User: How does this minibinder sit on its target, a YqgE/AlgH family protein from an unclassified Jannaschia?

Target: MAPELEPAGFTGTLLAAMPALQGADFRGTVVLVCAHSAEGAMGLVLNRPGRVVVADGAEGDLPALVRRLAARGPVHVGGPVETRRPFVLHDPAWRPGGSTLHVDDGHALSASAEALEAVASGEAPGDVLVALGYAGWGAGQLEAEVLANVWLTVPADPAITFHGDADAKWRLAAGSLGVAAGGLSAQAGRA

Starting design: MLSFIQRIILYLHGDVNLEEEEEAERENREAAEEIIRTGKPAELILEKSKKKGKYVLRIEIIN

Computed backbone of the complex, before any changes:
Amino acid sequence: MAPELEPAGFTGTLLAAMPALQGADFRGTVVLVCAHSAEGAMGLVLNRPGRVVVADGAEGDLPALVRRLAARGPVHVGGPVETRRPFVLHDPAWRPGGSTLHVDDGHALSASAEALEAVASGEAPGDVLVALGYAGWGAGQLEAEVLANVWLTVPADPAITFHGDADAKWRLAAGSLGVAAGGLSAQAGRA
Amino acid sequence: MLSFIQRIILYLHGDVNLEEEEEAERENREAAEEIIRTGKPAELILEKSKKKGKYVLRIEIIN
């Protein structure tokens, strides 16, 4: 009997990297899947903040914007694709102008000058996450990685996404399923 | 009309060609991949381009 739920992909899912499968290579990475279809997937890494540096003597609108953005909060490395392209993750009720992708009930993604300028000016309502670049998966790739236990998957939660401590996000995502409870790791040793 | 994000997804399926990307973007991609994998500290550097009035963004690992 086929299940009543038609697969909608992993859009609106947090992926928490499972260290045991890759040893120490994936140290606590957390990704929000922003879009997923048969053609592939796109996500943002939520927990890799960077120190922003603007070159001495840089003047003009772009350096000023970057300085203001950095003053509002961390800018994250969101992924290795299009690393010079900024994204703003935010509450779906906010309509900043320009292109916005609805992710789920707690998340929307904007990639517009209007969104960035609003964040830089302190005019974005609620919590935001600013990231450079994104993570991409080809057709079938994310599905295969989940089946191979590369990622722990949990429903996305704005309280985790926008948590002020990037180093806590993996633990919070894993804790939502009880993975941090010691009994599960001792029992699951049969892997 | 396709959203900006949907156009990025389409490029992932047909148009991503790592060997044809500019060397600067290749270097950023490599640094980003390591930062994401390892959690090493990162710098996000806006610097002047060789072209007057332009800027380039670099991603570097802080060692």
């Amino acid at each position: 009997m086929a299940p009543e739920l038609e697969p909608a992909g992993f859009t609106g899912t947090l992926l928490a990297a499972m260290p045991a499968l890759q040893g120490a290579d994936f140290r606590g990475t957390v990704v929000l899947v922003c879009a997923h279809s048969a053609e592939g997937a796109m996500g943002l890494v939520l927990n890799r903040p960077g120190r922003v540096v603007v070159a001495d003597g840089a003047e003009g609108d772009l350096p000023a914007l970057v300085r203001r953005l950095a003053a509002r909060g961390p800018v994250h490395v969101g992924g290795p694709v299009e690393t010079r392209r900024p994204f703003v993750l935010h509450d779906p009720a906010w309509r900043p102008g320009g292109s916005t992708l609805h992710v789920d009930d707690g998340h929307a993604l904007s990639a517009s000058a209007e969104a960035l300028e609003a964040v830089a000016s302190g005019e974005a309502p609620g919590d935001v996450l600013v990231a450079l670049g994104y993570a991409g998966w080809g057709a079938g790739q994310l599905e295969a990685e989940v089946l191979a236990n590369v990622w722990l998957t949990v429903p996305a939660d704005p309280a985790i996404t926008f948590h002020g401590d990037a180093d806590a996000k993996w633990r919070l995502a894993a804790g939502s399923l009880g993975v941090a409870a010691g009994g599960l790791s001792a029992q699951a040793g049969r892997a | 009309m396709l959203s900006f994000i949907q156009r990025i997804i389409l490029y992932l399926h047909g148009d991503v060609n790592l060997e044809e990307e500019e060397e600067a973007e290749r270097e950023n991609r490599e640094a980003a991949e390591e930062i994401i994998r390892t959690g090493k500290p990162a710098e996000l550097i806006l610097e002047k381009s060789k072209k007057k009035g332009k800027y380039v963004l670099r991603i570097e690992i802080i060692n």

Advisor: All structures and outcomes here come from prediction, with nothing measured in a lab. The binder's first strand, from Ala42 to Leu46, pairs with the target strand carrying Arg51 and Val53. Its second strand lies against target Leu62, Pro63 and Leu132. Its second helix covers the target loop around Pro80 and Thr83, while its first helix touches target Met42 and Phe87.

User: What does Arg29→Lys do, in the binder's second helix?

Advisor: It ranks about the same. Arginine rests on target Pro80, whereas lysine only grazes Pro80 and Thr83, so that packing seems to matter little. Arg29 stays.

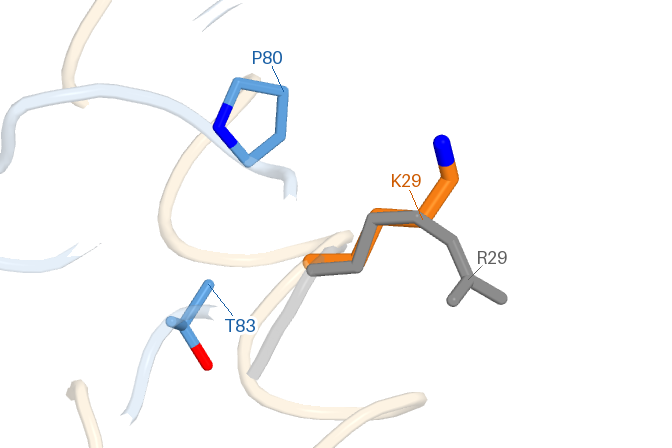
Arg29→Lys beside target Pro80 and Thr83, with the old side chain gray, the new one orange and target residues blue. Each close-up shows one of several predicted models, with close polar atoms joined by dashes; the description keeps to bonds found in a majority of the models.

User: And Leu57→Lys, in the second strand?

Advisor: That ranks far worse and is dropped. Leucine lies against target Arg84 and Leu132, but lysine hardly reaches Val81 and Gly136. The binder shifts, losing its Asn28 hydrogen bond to target Thr83 and its Ile35 packing on target Arg48. A positive charge probably sits poorly between a hydrophobic side chain and an arginine.

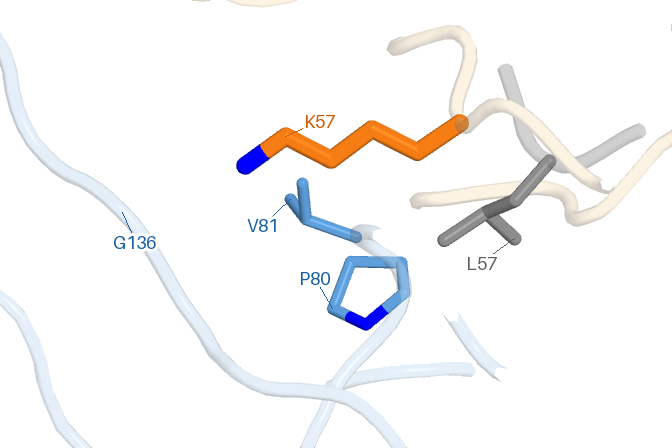
Leu57→Lys near target Pro80, Val81 and Gly136, with the old binder overlaid on the new pose.

User: What about Ile36→Ser, in the second helix?

Advisor: The ranking hardly moves, and Ile36 remains. Serine gives up the packing on target Val45, Val77 and Gly79 but keeps the backbone hydrogen bonds to Thr29 and Arg48. The backbone may matter more here than the side chain.

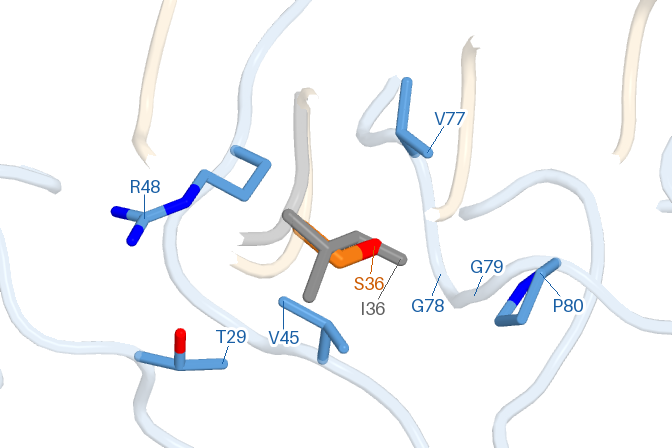
Ile36→Ser among target Thr29, Val45, Arg48, Val77 and Gly79.

User: How does Tyr55→Phe fare, in the second strand?

Advisor: It ranks level, so tyrosine stays. The ring still covers target Ala58, Leu62 and Pro63. The hydroxyl's hydrogen bond to the backbone of target Glu59 disappears, apparently at little cost.

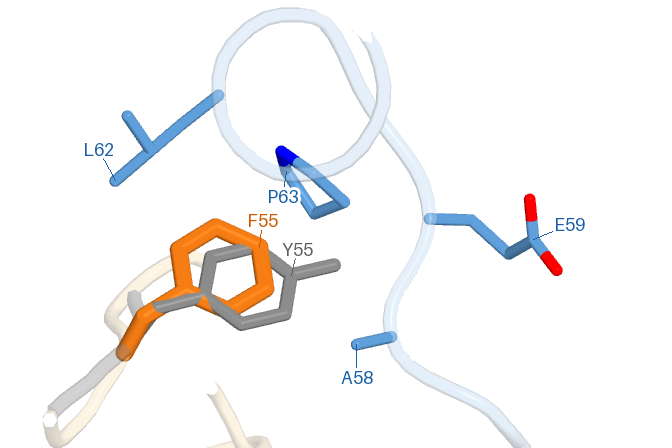
Tyr55→Phe against target Ala58, Glu59, Leu62 and Pro63.

User: What happens with Arg37→Glu, also a helix position?

Advisor: Predicted binding is essentially unchanged, and the swap is left behind. Reversing the charge removes a salt bridge to target Asp25, and the backbone hydrogen bond with Arg27 goes too. Glutamate only brushes the target, so those links look dispensable.

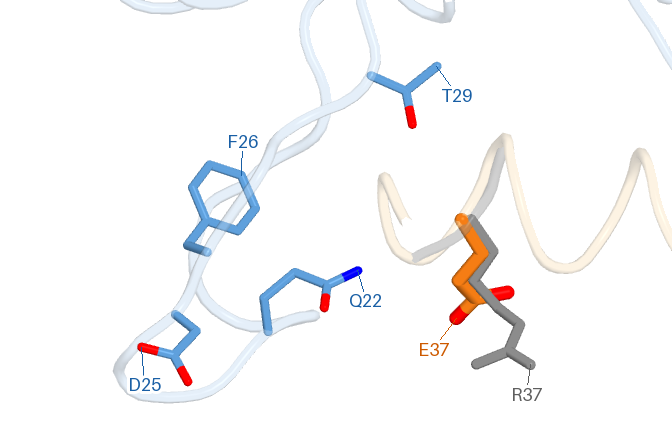
Arg37→Glu near target Gln22, Asp25, Phe26 and Thr29.

User: And Tyr11→Phe, in the first helix?

Advisor: This is predicted to boost binding, and it becomes the best design so far. Tyrosine has no lasting target contact. Phenylalanine settles on target Ser99, Thr100 and Leu101, with a backbone hydrogen bond to Ser99. Without the hydroxyl, the ring may be easier to bury. Elsewhere, binder Glu20 gains a salt bridge to target Arg84, while binder Ile5 leaves target Met42.

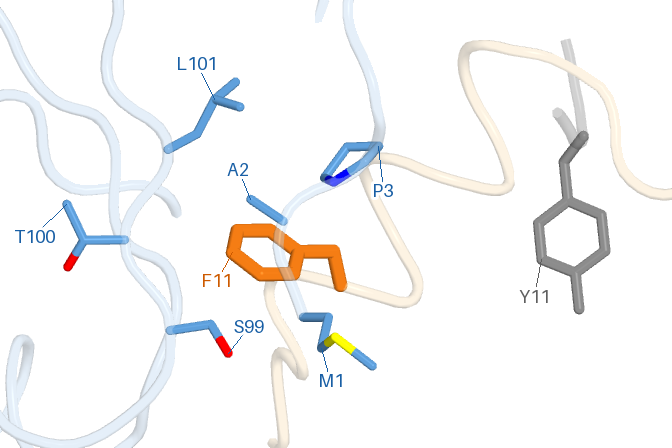
Tyr11→Phe by target Ser99, Thr100 and Leu101, with the old binder overlaid on the new pose.

User: With Phe11 in place, what does Asp15→Glu do in the loop after that helix?

Advisor: It ranks much the same, so Asp15 stays. Aspartate skims target Ala111, while the glutamate version makes a backbone hydrogen bond to Arg85. Binder His13 gains packing as Val16 and Leu18 lose some, which may even out.

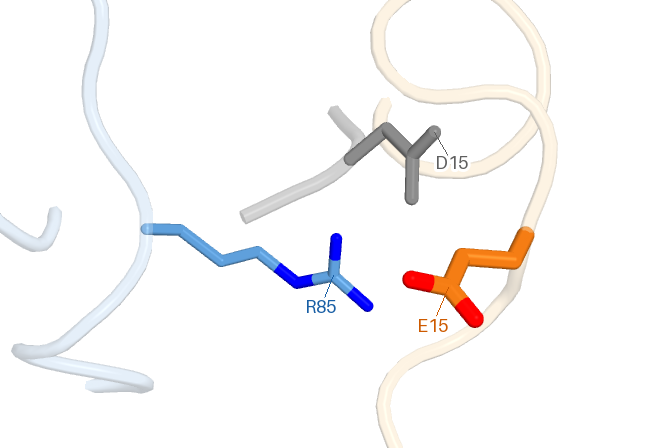
Asp15→Glu beside target Arg85, with the old binder overlaid on the new pose.

User: What about His13→Gln, in the first helix?

Advisor: It ranks neither higher nor lower, and histidine is kept. Neither side chain holds a steady target contact in this comparison, so there is little to gain or lose.

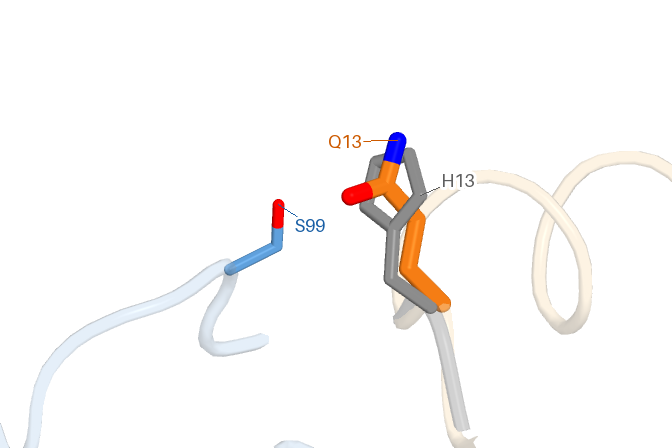
His13→Gln with target Ser99.

User: Back at position 36, how does Ile36→Met do?

Advisor: No real change in affinity is expected, and isoleucine stays. Methionine keeps the packing on target Val45 and Val77 and adds Phe26 and Arg48, but leaves Thr29 and Gly79. Together with the serine result, this suggests a tolerant position.

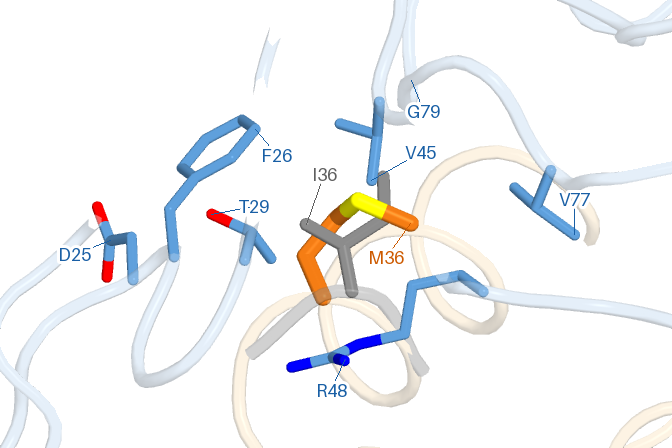
Ile36→Met among target Phe26, Thr29, Val45, Arg48, Val77 and Gly79.

User: And Gly14→Ala, in the loop?

Advisor: It ties with the best design so far and is not carried forward. Glycine makes only glancing contact with target Arg85 and Ala111. Alanine nestles against Arg85 and Phe87 and hydrogen bonds to Arg85 through its backbone. The contacts don't explain why that brings no gain.

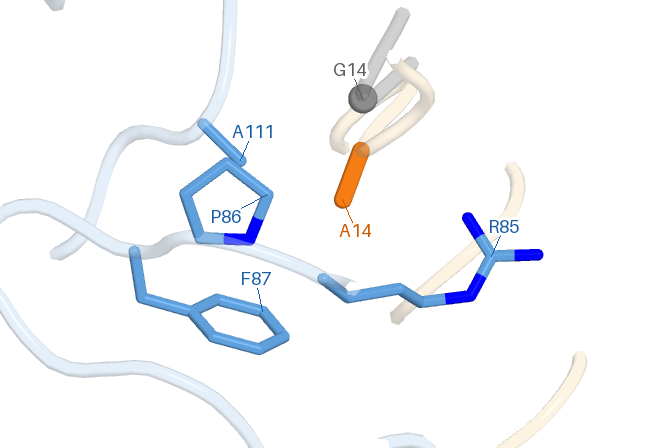
Gly14→Ala beside target Arg85, Pro86, Phe87 and Ala111.

User: What comes of Phe4→Tyr, in the first helix?

Advisor: The ranking holds steady, and Phe4 remains. Both rings lie across target Ala35, His36, Ser37, Glu39 and Gly40, though tyrosine loses Ala41. The hydroxyl seems to be accommodated without finding a partner.

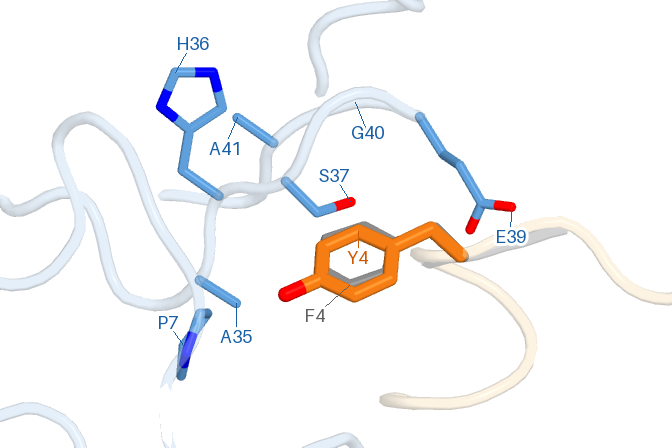
Phe4→Tyr over target Ala35, His36, Ser37, Glu39, Gly40 and Ala41.

User: How about Glu20→Gln, in the loop?

Advisor: It ranks about equally, so glutamate stays. The salt bridge to target Arg84 becomes a neutral hydrogen bond, and the packing on that arginine persists. A polar partner appears to be enough.

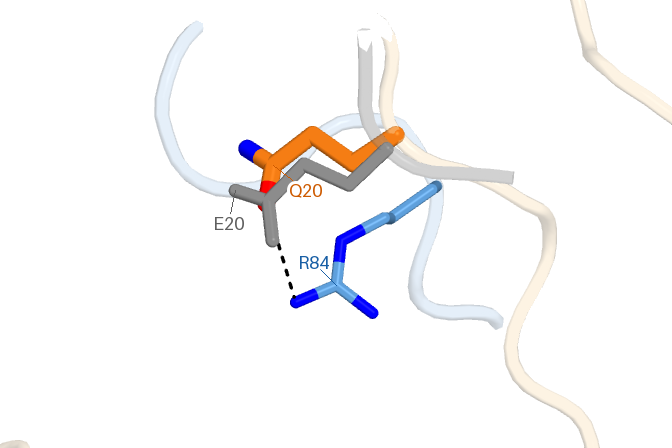
Glu20→Gln next to target Arg84.

User: What does Leu44→Met do, in the first strand?

Advisor: Predicted binding stays about level, and leucine is retained. Methionine trades target Gly50 and Val52 for His76 and Val77, while still touching Val75 and Leu132. The backbone pairing with target Arg51 and Val53 survives, so either hydrophobic side chain seems to fit.

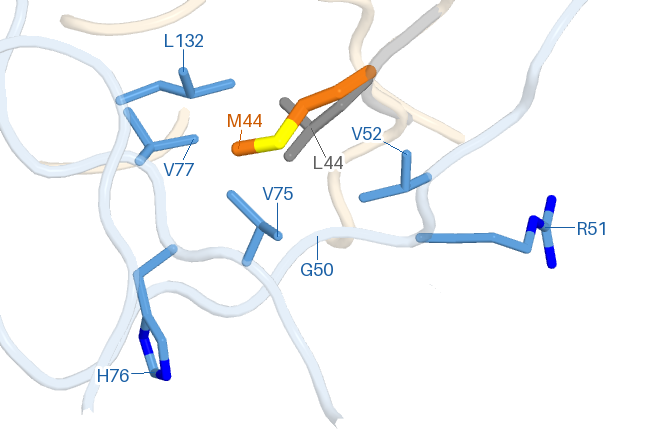
Leu44→Met among target Gly50, Val52, Val75, His76, Val77 and Leu132.

User: And Leu57→Phe, in the second strand?

Advisor: That is expected to enhance affinity, and it joins Phe11 in the best design so far. Leucine touches only target Leu132 in this background, whereas phenylalanine also reaches Val66. A larger nonpolar side chain probably fills this hydrophobic patch better, which also fits the poor showing of lysine. Binder His13 meanwhile gains contact with target Arg85, Pro86 and Phe87, as binder Val16 and Leu18 lose contacts.

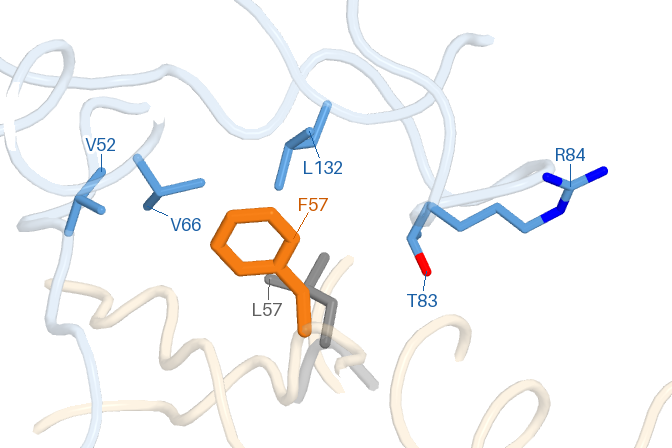
Leu57→Phe near target Val52, Val66, Thr83, Arg84 and Leu132.

User: What about Ala42→Phe, in the first strand?

Advisor: It ranks no differently to speak of, so alanine stays. The backbone bond with target Arg51 holds, and the ring adds packing on Arg48, Pro49, Gly50 and Val77. However, binder Asn28 lets go of target Thr83 and binder Ile35 leaves target Val77, possibly cancelling the gain.

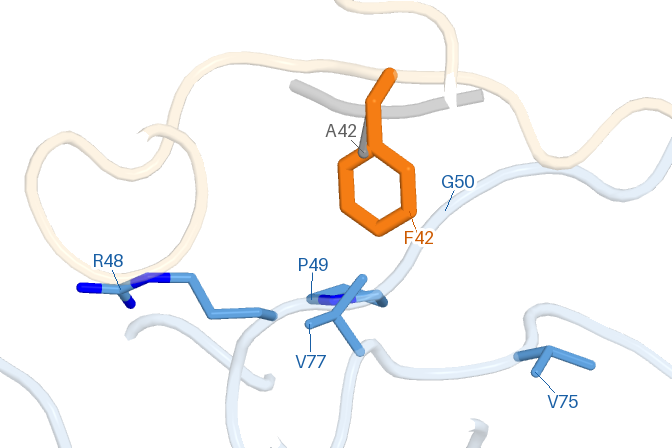
Ala42→Phe against target Arg48, Pro49, Gly50, Val75 and Val77.

User: And its neighbor, Glu43→Val?

Advisor: Expected affinity is about the same, and Glu43 is kept. Valine still rests on target Val53 but loses the packing and salt bridge with Arg51. That charge pair apparently adds little.

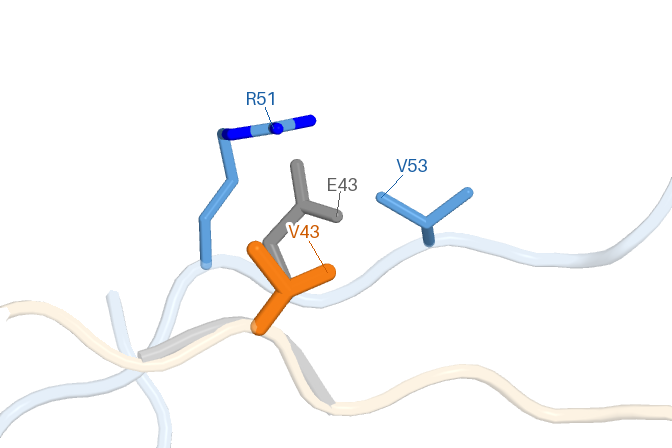
Glu43→Val beside target Arg51 and Val53.

User: Which design comes out best overall?

Advisor: The one carrying Tyr11→Phe and Leu57→Phe. It ranks higher than the start, and its interface is predicted with confidence.

Final design: MLSFIQRIILFLHGDVNLEEEEEAERENREAAEEIIRTGKPAELILEKSKKKGKYVFRIEIIN

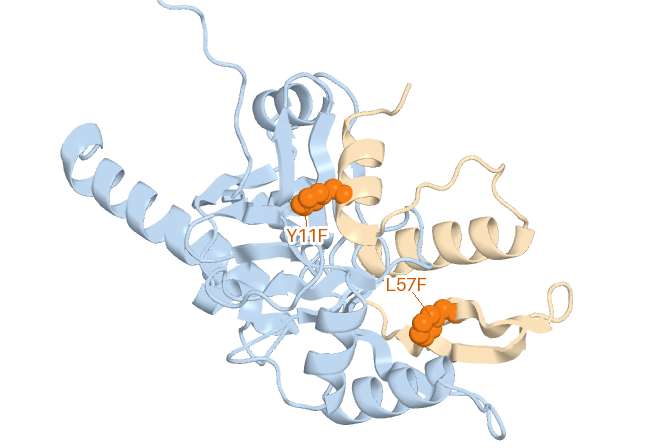
The whole final complex, with the target pale blue, the binder pale orange and the side chains that differ from the start as orange spheres.

User: So what does this target want from a binder?

Advisor: The predictions favor nonpolar rings at binder position 11, against target Ser99, Thr100 and Leu101, and at position 57, against target Val66 and Leu132.

The modelled interface also rests on strand pairing from binder positions 42 to 46, with hydrophobic side chains at 44 and 46. Rings at 4 and 55 cover the target's surface, and phenylalanine or tyrosine serves at either. Binder Asn28 and Ile35 hold target Thr83 and Arg48, although they and Leu46 are never swapped, so their needs are inferred from contacts alone.

Position 36 accepts small or bulky side chains, and the salt bridges at 20, 37 and 43 can each be given up with little predicted cost. Extra packing at 14 or 42 brings no advantage. The predictions argue against the tyrosine hydroxyl at 11 and, most strongly, against lysine's positive charge at 57.